Biochemist: The target is the GntR C-terminal domain-containing protein from Deltaproteobacteria bacterium, and the binder is a 68-residue minibinder.
Target sequence: MRLQDVREDHFIREALETATIQFAAQHLTRKDKDNLSEILDKQQICVDSNESEKLYQLDQMLHKYLAQVGHSDRVWNVIENAKLQLNRVRMLTYPMAGYMQIIVDQHREIVERLCSGDVEKAVAAMKHHLNDVLQRFEILIKDYPDYFI
Starting binder sequence: MEPRNAFIFYLVKVKYNGGFSLDDPEFKKVLEAVESVGNEDLKKGFEHYKKTMDATEAEKAVKKYLKQ

Here is the predicted structure of the unmutated complex.
């Protein structure tokens, strides 16, 4: 896995996942808000119980849900393809001190801003979250270049 | 979790979070990977870790395993 591939996948993710946040703000229902809140609560339970594999599954579920508000599966399929290589190693950053809690806090900020109608702050929160994900991978790739081919 | 990924997970935990407590369910998954691989250096290194909380030998054995 090359660092440049990670950066290009990040570019694609940021462009699409921020665009889908803008679209979700126009189509979000009360049922969507309740479903998102339930996903976040489950994520917090996984952090509290140190269940990193379950947190990974719930992380994917949240991003998928947000991308699918008001869309068919076509938009998510493009995003998922850009994430495919990194998804296999995503949870290898989770053992970093405090990081699983940071992930859930960032997810909560995105959802809270989206649900309150603050679209610009929701977009900024998504950008910040995705940039933090990239920075965590950059640390691993630089520290362990031989393990991430 | 595949053994290779379990061992990278261990290195990250040691380097960035001070290691595992012995009752951590994620540590049990790492020990399962050690048993599945059957490598004597890994077994010895992780037994040392369990007895002393010193990760040096386990980390050395993991790094050697991952390079092959």
């Amino acid at each position: 896995m090359r660092l440049q591939d990670v950066r290009e996948d990040h570019f694609i993710r940021e462009a699409l996942e921020t665009a889908t946040i803008q679209f979700a703000a126009q189509h979000l229902t009360r049922k969507d808000k309740d479903n998102l809140s339930e996903i976040l609560d489950k994520q917090q339970i996984c952090v509290d119980s140190n269940e990193s594999e379950k947190l990974y599954q719930l992380d994917q579920m949240l991003h998928k849900y947000l991308a699918q508000v008001g869309h068919s599966d076509r938009v998510w399929n493009v995003i998922e393809n850009a994430k495919l290589q990194l998804n296999r190693v995503r949870m290898l950053t989770y053992p970093m001190a405090g990081y699983m809690q940071i992930i859930v806090d960032q997810h909560r900020e995105i959802v809270e801003r989206l649900c309150s109608g603050d679209v610009e702050k929701a977009v900024a929160a998504m950008k910040h979250h995705l940039n933090d994900v990239l920075q965590r991978f950059e640390i691993l790739i630089k520290d362990y270049p031989d393990y991430f081919i | 979790m595949e053994p290779r990924n379990a061992f990278i997970f261990y290195l990250v935990k040691v380097k960035y979070n001070g290691g595992f407590s012995l009752d951590d369910p994620e540590f049990k998954k790492v020990l399962e990977a050690v048993e599945s691989v059957g490598n004597e250096d890994l077994k010895k290194g992780f037994e040392h870790y369990k007895k002393t909380m010193d990760a040096t030998e386990a980390e050395k054995a993991v790094k050697k395993y991952l390079k092959q």
Every structure and binding effect we discuss is computed, not measured. First round: V12L in helix 1 with E26N in helix 2. Is this variant a poorer binder of the target than the baseline, our starting design?

Structural biologist: Yes, a poorer binder is predicted, so the baseline stays. V12 packs against the target's P95 and L140, while E26 hydrogen-bonds to S52, both its side chain and its backbone. The variant's own contacts can't be placed reliably, so they don't explain the loss. Leucine is as greasy as valine, only larger, and the two replacements can't be separated.

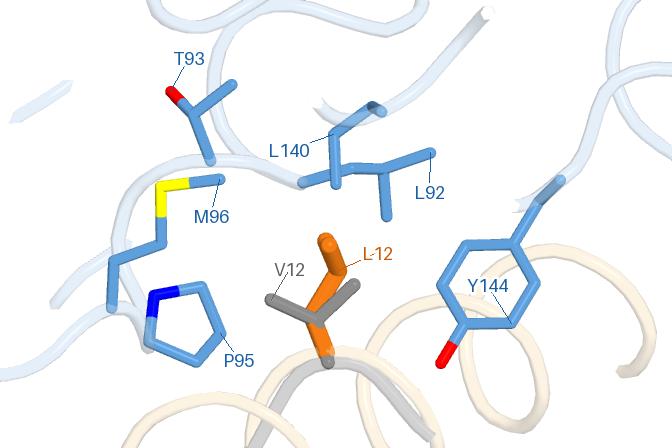
Close-up of V12L laid onto the earlier design's pose, with the old side chain gray, the new one orange and target residues including L92, P95, L140 and Y144 blue. In every panel, a dashed line is a polar contact in that particular model; the text counts only contacts that most of the models share.

Biochemist: In which direction does F9Y plus V12H, both in helix 1, push binding?

Structural biologist: Sharply downward, by prediction, and the baseline holds. F9 lies on the target's S52, L92 and P95, next to V12's patch of P95 and L140. Both replacements add polarity to a mostly greasy surface, which probably costs something, histidine more obviously than tyrosine. The model gives no dependable new contacts for either.

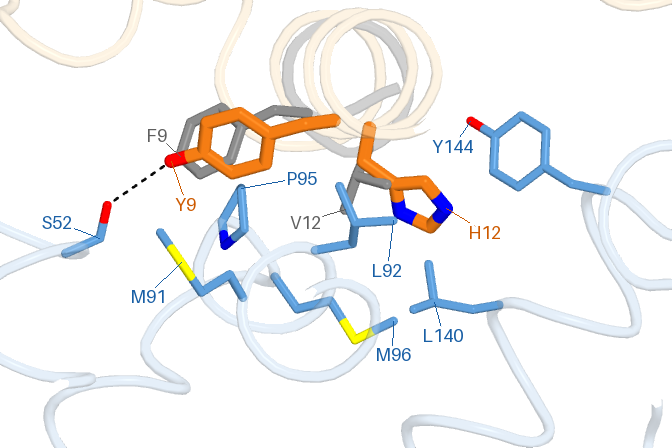
Close-up of V12H and F9Y near the target's S52, L92, P95 and L140.

Biochemist: Would ordering L11Y, in helix 1, with P25L, at the start of helix 2, give me a better binder than I have now?

Structural biologist: No, a much worse binder is predicted, and neither replacement is kept. L11 packs on the target's Y144 and Y147; P25 only grazes S49. Tyrosine is much bulkier than leucine and may not fit where L11 sat. That is an inference, since the variant's pose is uncertain and P25L changed too.

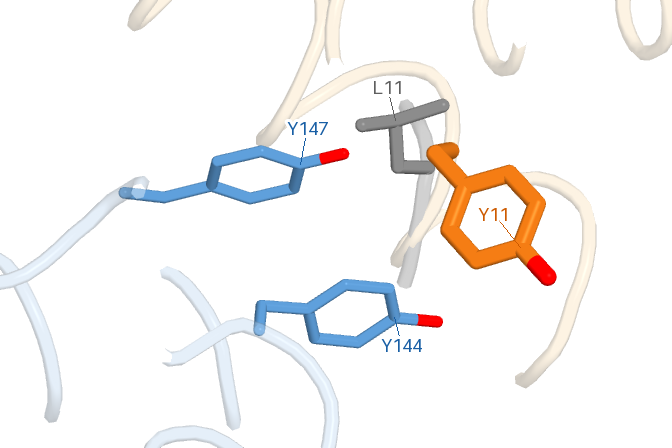
Close-up of L11Y beside the target's Y144 and Y147.

Biochemist: What's the verdict on I8F, F9H and Y16N in helix 1, together with E26S in helix 2?

Structural biologist: Unfavourable, with much weaker binding predicted; the baseline stands. Y16 has the most to lose. It packs on the target's M96, I139 and L140, hydrogen-bonds to D143, and pairs backbone to backbone with A97. Asparagine has no aromatic ring to cover that surface, a likely part of the cost. I8 also leaves L92 and Y147, F9 leaves its greasy patch, and E26 its bonds to S52, so the blame can't be divided.

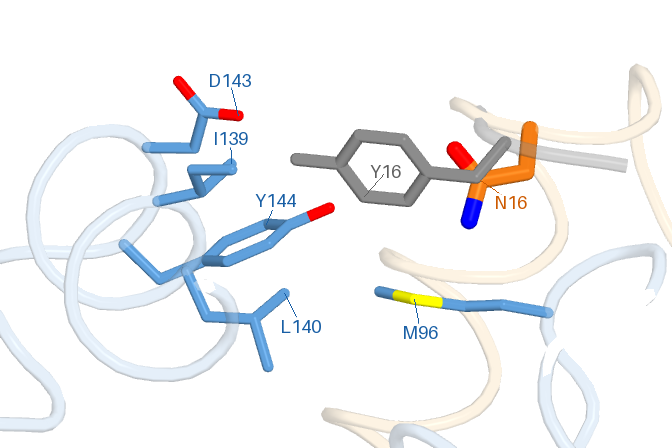
Close-up of Y16N near the target's M96, I139, L140, D143 and Y144.

Biochemist: Thinking about M1H in the leading loop, N5L and Y16R in helix 1, and L66V in helix 4. Worth it?

Structural biologist: Probably not; binding is predicted to fall, and the baseline remains. M1 packs on the target's M91 and L66 on Y147, while N5 is only loosely near R88 and L92. At position 16, arginine could in principle attract the acidic D143, but it gives up tyrosine's ring, which may matter more. No trustworthy new contacts are available to test that.

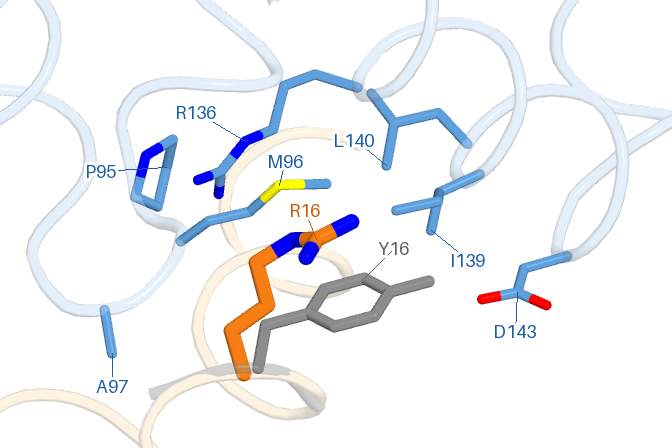
Close-up of Y16R laid onto the earlier design's pose, near the target's M96, A97, I139, L140 and D143.

Biochemist: Now a milder pair in helix 1, L11M and V12I. Is that variant a poorer binder than the baseline?

Structural biologist: Yes, a poorer binder by prediction, so both are dropped. L11 sits on the target's Y144 and Y147, and V12 on P95 and L140. Methionine and isoleucine are both greasy, so lost polarity or charge isn't the issue. A difference in side-chain shape is possible, but the unresolved contacts don't show it.

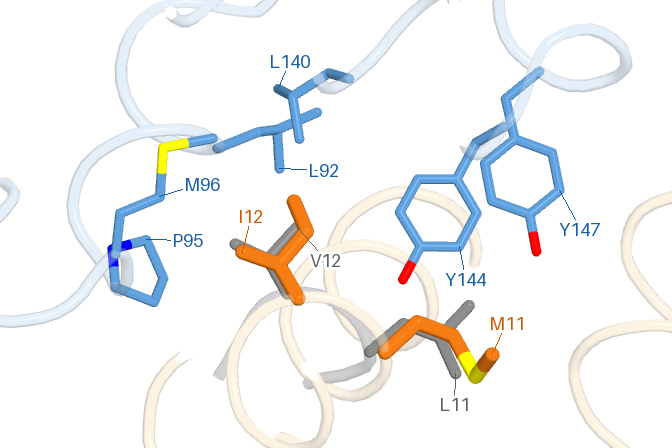
Close-up of V12I and L11M near the target's P95, L140, Y144 and Y147.

Biochemist: In which direction do D24E, in the loop before helix 2, and E26M and K29I, within that helix, push binding?

Structural biologist: Nowhere; it is predicted to stay about put, and the baseline is unchanged. E24 keeps D24's hydrogen bond to the target's N50. M26 trades E26's hydrogen bonds with S52 for packing on S52 and M91. I29 loses K29's salt bridge with E53 and hardly contacts it. Elsewhere, N5 gains a hydrogen bond to the backbone of R88, and K15 a salt bridge with D143. Gains and losses may simply cancel.

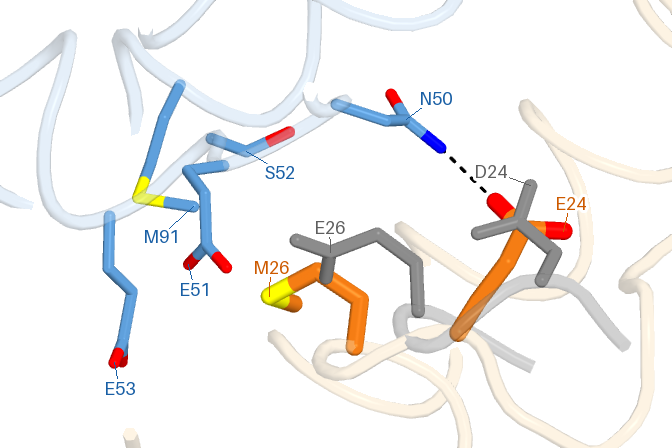
Close-up of E26M and D24E near the target's N50, S52, E53 and M91.

Biochemist: Would ordering N5L and F9S in helix 1, with D24Y in the loop, give me a better binder than I have now?

Structural biologist: No, a worse binder is predicted, and none of the three goes forward. F9 covers the target's S52, L92 and P95; serine is small and polar, so it probably leaves much of that greasy surface bare. D24's hydrogen bond to N50 is also at stake, and N5 has only slight contact with R88 and L92. The three effects can't be told apart.

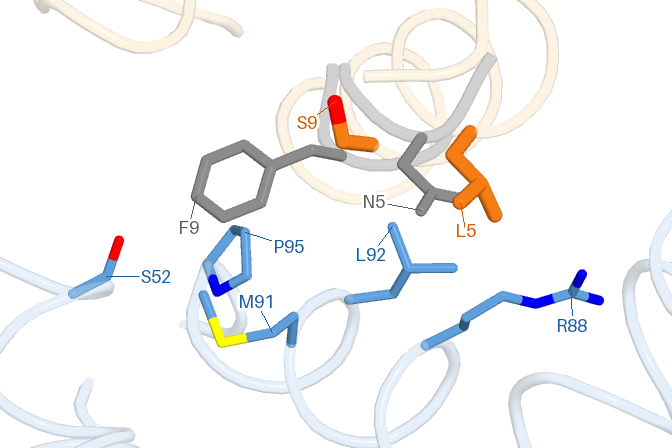
Close-up of F9S and N5L near the target's S52, R88, L92 and P95.

Biochemist: What's the verdict on M1Q in the leading loop, R4K in helix 1 and K63R in helix 4?

Structural biologist: Unfavourable, with weaker binding predicted, so the baseline holds. M1 packs on the target's M91, and polar glutamine is probably a poorer partner for it. R4K and K63R both keep their positive charge and start from marginal contacts, R4 with D146 and Y147, K63 with Y147. Their share of the loss is unclear.

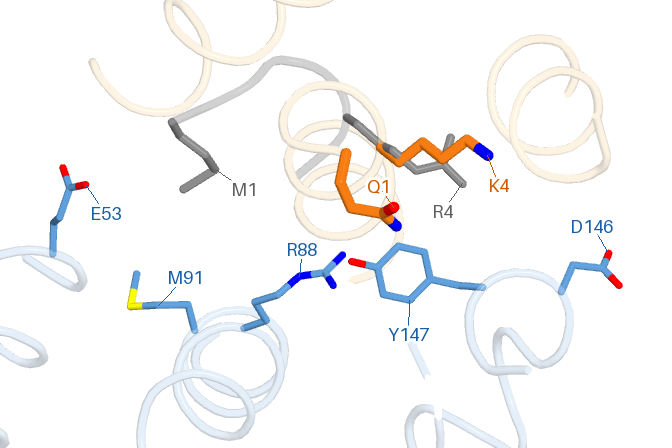
Close-up of R4K and M1Q near the target's M91, D146 and Y147.

Biochemist: Thinking about N17G and S21E in the loop after helix 1, with E26N in helix 2. Worth it?

Structural biologist: Probably, yes. A large gain in binding is predicted, and all three replacements enter the baseline. G17 loses N17's hydrogen bond to the backbone of the target's P95, and S21E touches nothing. N26 still hydrogen-bonds to S52 and now also to the backbone of N50. M1's backbone bonds to E53, F9 reaches M91, and K15 forms a salt bridge with D143. These new polar links may outweigh what N17 gave up. E26N also featured in the losing first round, so it can't claim the credit alone.

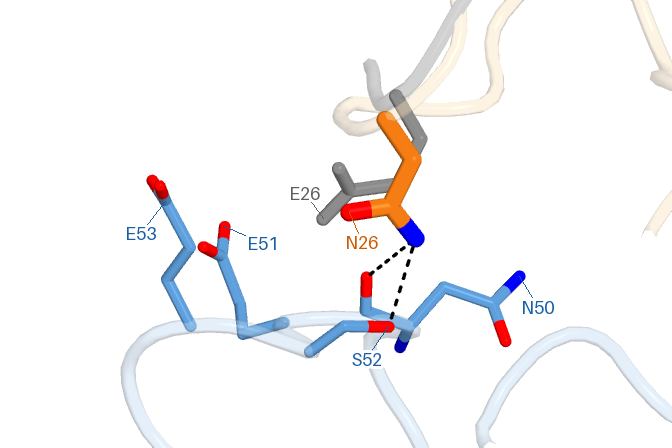
Close-up of E26N near the target's N50, E51, S52 and E53.

Biochemist: Against that new baseline, take E2S in the leading loop, Y10F and V12L in helix 1, and F27L in helix 2. Is this variant a poorer binder?

Structural biologist: No, it is predicted to be a better binder, and all four replacements are kept. L12 gives up the target's L140 but packs on L92, P95, Y144 and Y147, where leucine's extra greasy bulk probably helps. R4 now hydrogen-bonds to the backbone of D146 and Y147 and packs on I149. Against that, F9 loses L92, L11 loses Y144, and K15 loses its salt bridge. The other three positions touch no target residue. V12L lost in the first round, on a different background, so its value seems to depend on context.

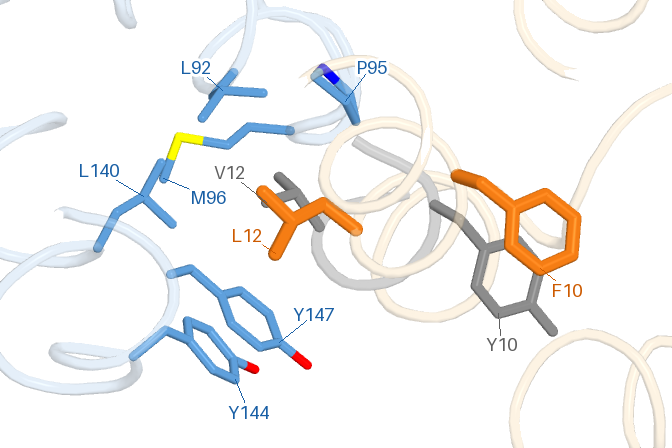
Close-up of V12L and Y10F, with the target's L92, P95, L140, Y144 and Y147 drawn.

Biochemist: In which direction does F9L and Y16F in helix 1, with K29R in helix 2, push binding?

Structural biologist: Sharply downward, by prediction; the baseline stays. F9 now packs on the target's S52, M91 and P95, and leucine lacks its aromatic ring. Y16 packs on M96, L140 and Y144, and phenylalanine removes only the hydroxyl. Arginine keeps the positive charge that K29 pairs with E53. Losing F9's ring is a plausible cost, but the round can't isolate it.

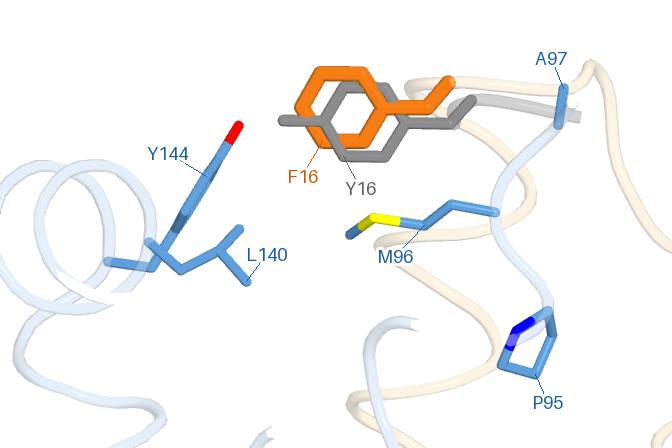
Close-up of Y16F near the target's M96, A97, L140 and Y144.

Biochemist: Would ordering R4H, I8Q and F9Y in helix 1, plus K29R in helix 2, give me a better binder than I have now?

Structural biologist: No, a much worse binder is predicted, and nothing is carried forward. I8 packs on the target's L92 and Y147, and polar glutamine probably suits that greasy spot poorly. R4's hydrogen bonds to the backbone of D146 and Y147 are also put at risk, along with F9's packing and K29's salt bridge to E53. The model can't settle which contacts survive.

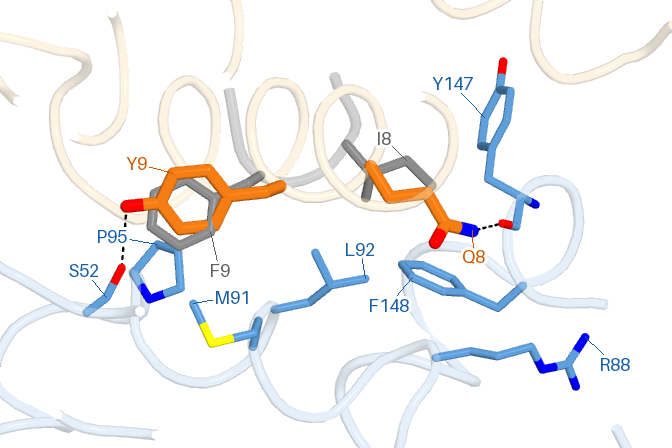
Close-up of F9Y and I8Q near the target's S52, M91, L92, P95 and Y147.

Biochemist: What's the verdict on N5D and L11A in helix 1, K29R in helix 2 and K63R in helix 4?

Structural biologist: Unfavourable, with much weaker binding predicted, so the baseline holds. N5 now hydrogen-bonds to the backbone of the target's R88 and packs on L92, while L11 packs on Y147. Alanine is far smaller than leucine and probably covers less of that tyrosine. The two lysine-to-arginine swaps preserve charge, yet their effects, like that of N5D, remain tangled together.

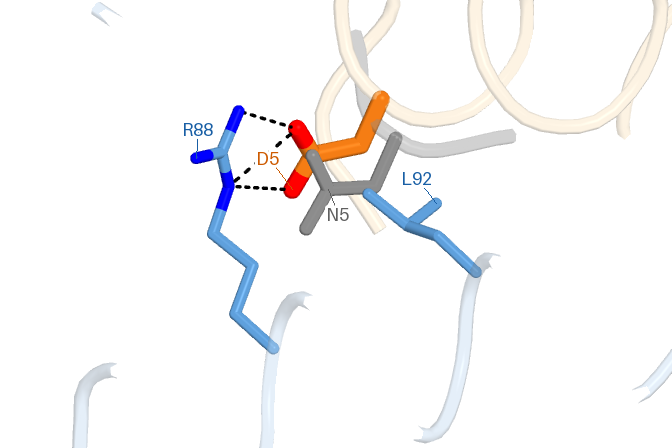
Close-up of N5D near the target's R88 and L92.

Biochemist: Thinking about I8F and L11A in helix 1, P25Y in helix 2 and L66I in helix 4. Worth it?

Structural biologist: Probably not; binding is predicted to fall a long way, and the baseline is untouched. I8 and L11 both pack on the target's Y147, with I8 also on L92. Enlarging one side chain while shrinking its neighbour may upset how they share that surface. P25, which packs on N50 and E51, changes as well, whereas L66 has only faint contact with Y147.

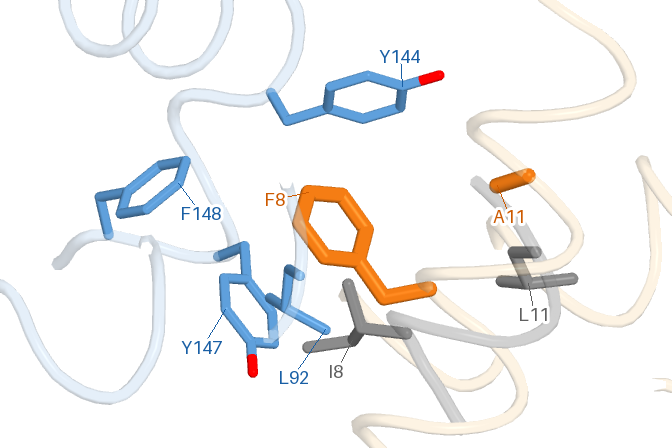
Close-up of I8F and L11A near the target's L92, Y144 and Y147.

Biochemist: Next, L12I and Y16Q in helix 1, with N39D in a loop. Is that variant a poorer binder than the baseline?

Structural biologist: Yes, a much poorer binder by prediction, and all three are discarded. L12 spans the target's L92, P95, Y144 and Y147; Y16 packs on M96, L140 and Y144. Glutamine is polar and has no ring, so it probably covers Y16's patch less well. N39 touches nothing on the target, and L12I may contribute too.

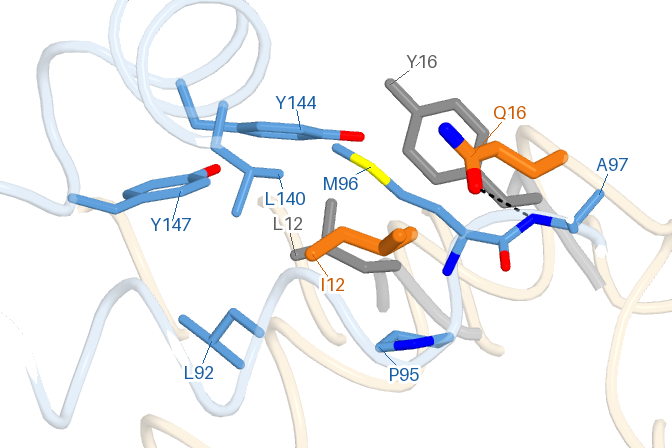
Close-up of L12I and Y16Q near the target's L92, P95, M96, L140 and Y144.

Biochemist: In which direction does F7L in helix 1, with A58M in helix 4, push binding?

Structural biologist: Upward, by prediction, and both replacements join the baseline. Neither position touches the target before or after. L66 gains packing on the target's Y147, while F9 loses M91. That exchange hardly explains the gain; an effect through the binder's own packing is possible, but the contacts can't show it.

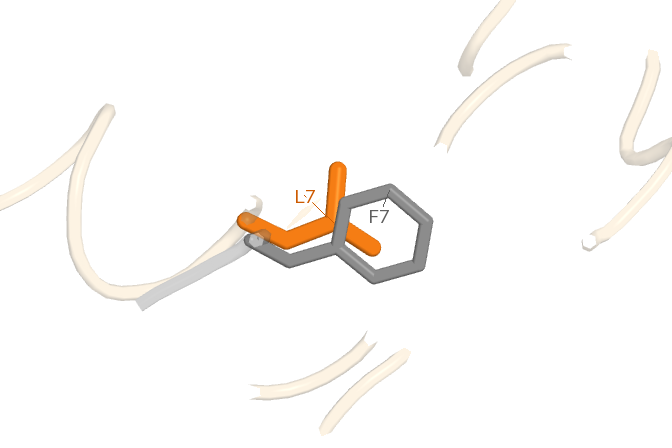
Close-up of F7L, with no target residue close enough to be drawn.

Biochemist: Would ordering L11K with K15E, both in helix 1, give me a better binder than I have now?

Structural biologist: No, a worse binder is predicted, and the baseline stays. On contacts alone it looks respectable: K11 still packs on the target's Y147, E15 packs on and hydrogen-bonds to Y144, and Y16 gains a hydrogen bond to D143. But K15E puts a negative charge in a region that includes the acidic D143, which may be unfavourable.

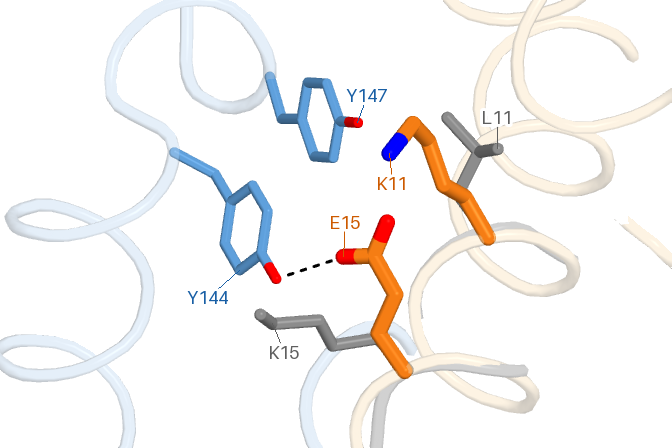
Close-up of L11K and K15E near the target's Y144 and Y147.

Biochemist: So which design finishes as the overall best?

Structural biologist: The one that gained F7L and A58M, on top of N17G, S21E, E26N, E2S, Y10F, V12L and F27L. Its binding is predicted to be far better than the starting design's.
Final binder sequence: MSPRNALIFFLLKVKYGGGFELDDPNLKKVLEAVESVGNEDLKKGFEHYKKTMDATEMEKAVKKYLKQ

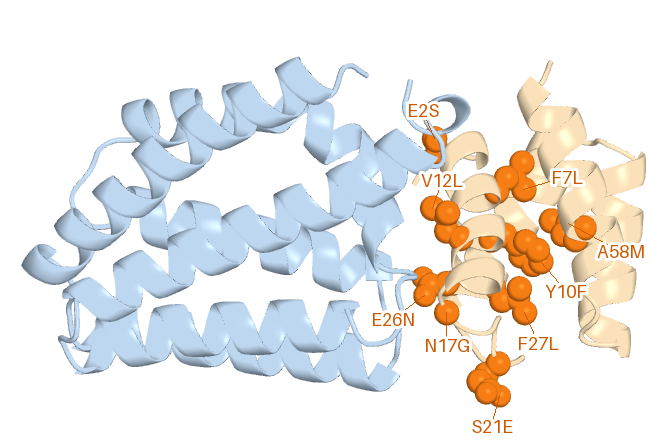
The whole final complex, target pale blue and binder pale orange, with side chains that differ from the start shown as orange spheres.

Biochemist: What does this target want from a binder?

Structural biologist: The predictions favor a greasy helix 1. I8, F9, L11 and L12 cover the target's L92, P95, Y144 and Y147, with F9 also on S52. Every replacement tried at 8, 9 or 11 sat in a losing round, though always alongside others. At 12, leucine is favored in the later background, while histidine and isoleucine appeared only in losing rounds. Y16 is best left as tyrosine against M96, L140 and Y144: N, R, F and Q all came with losses.

Around that core, the predictions favor side chains that hydrogen-bond to the target's backbone: R4 to D146 and Y147, N5 to R88, and N26 to N50, with N26 also bonding to S52. At the edges, M1 and L66 offer greasy contact to M91 and Y147. K29 pairs with E53, but its importance is unsettled, because K29I came in a neutral round.

Avoid polar or undersized side chains on the greasy patch, and be wary of negative charge near D143. Don't ignore positions away from the interface either, since F7L and A58M came with a predicted gain. Most replacements were tested in groups, so these are leanings, not rules.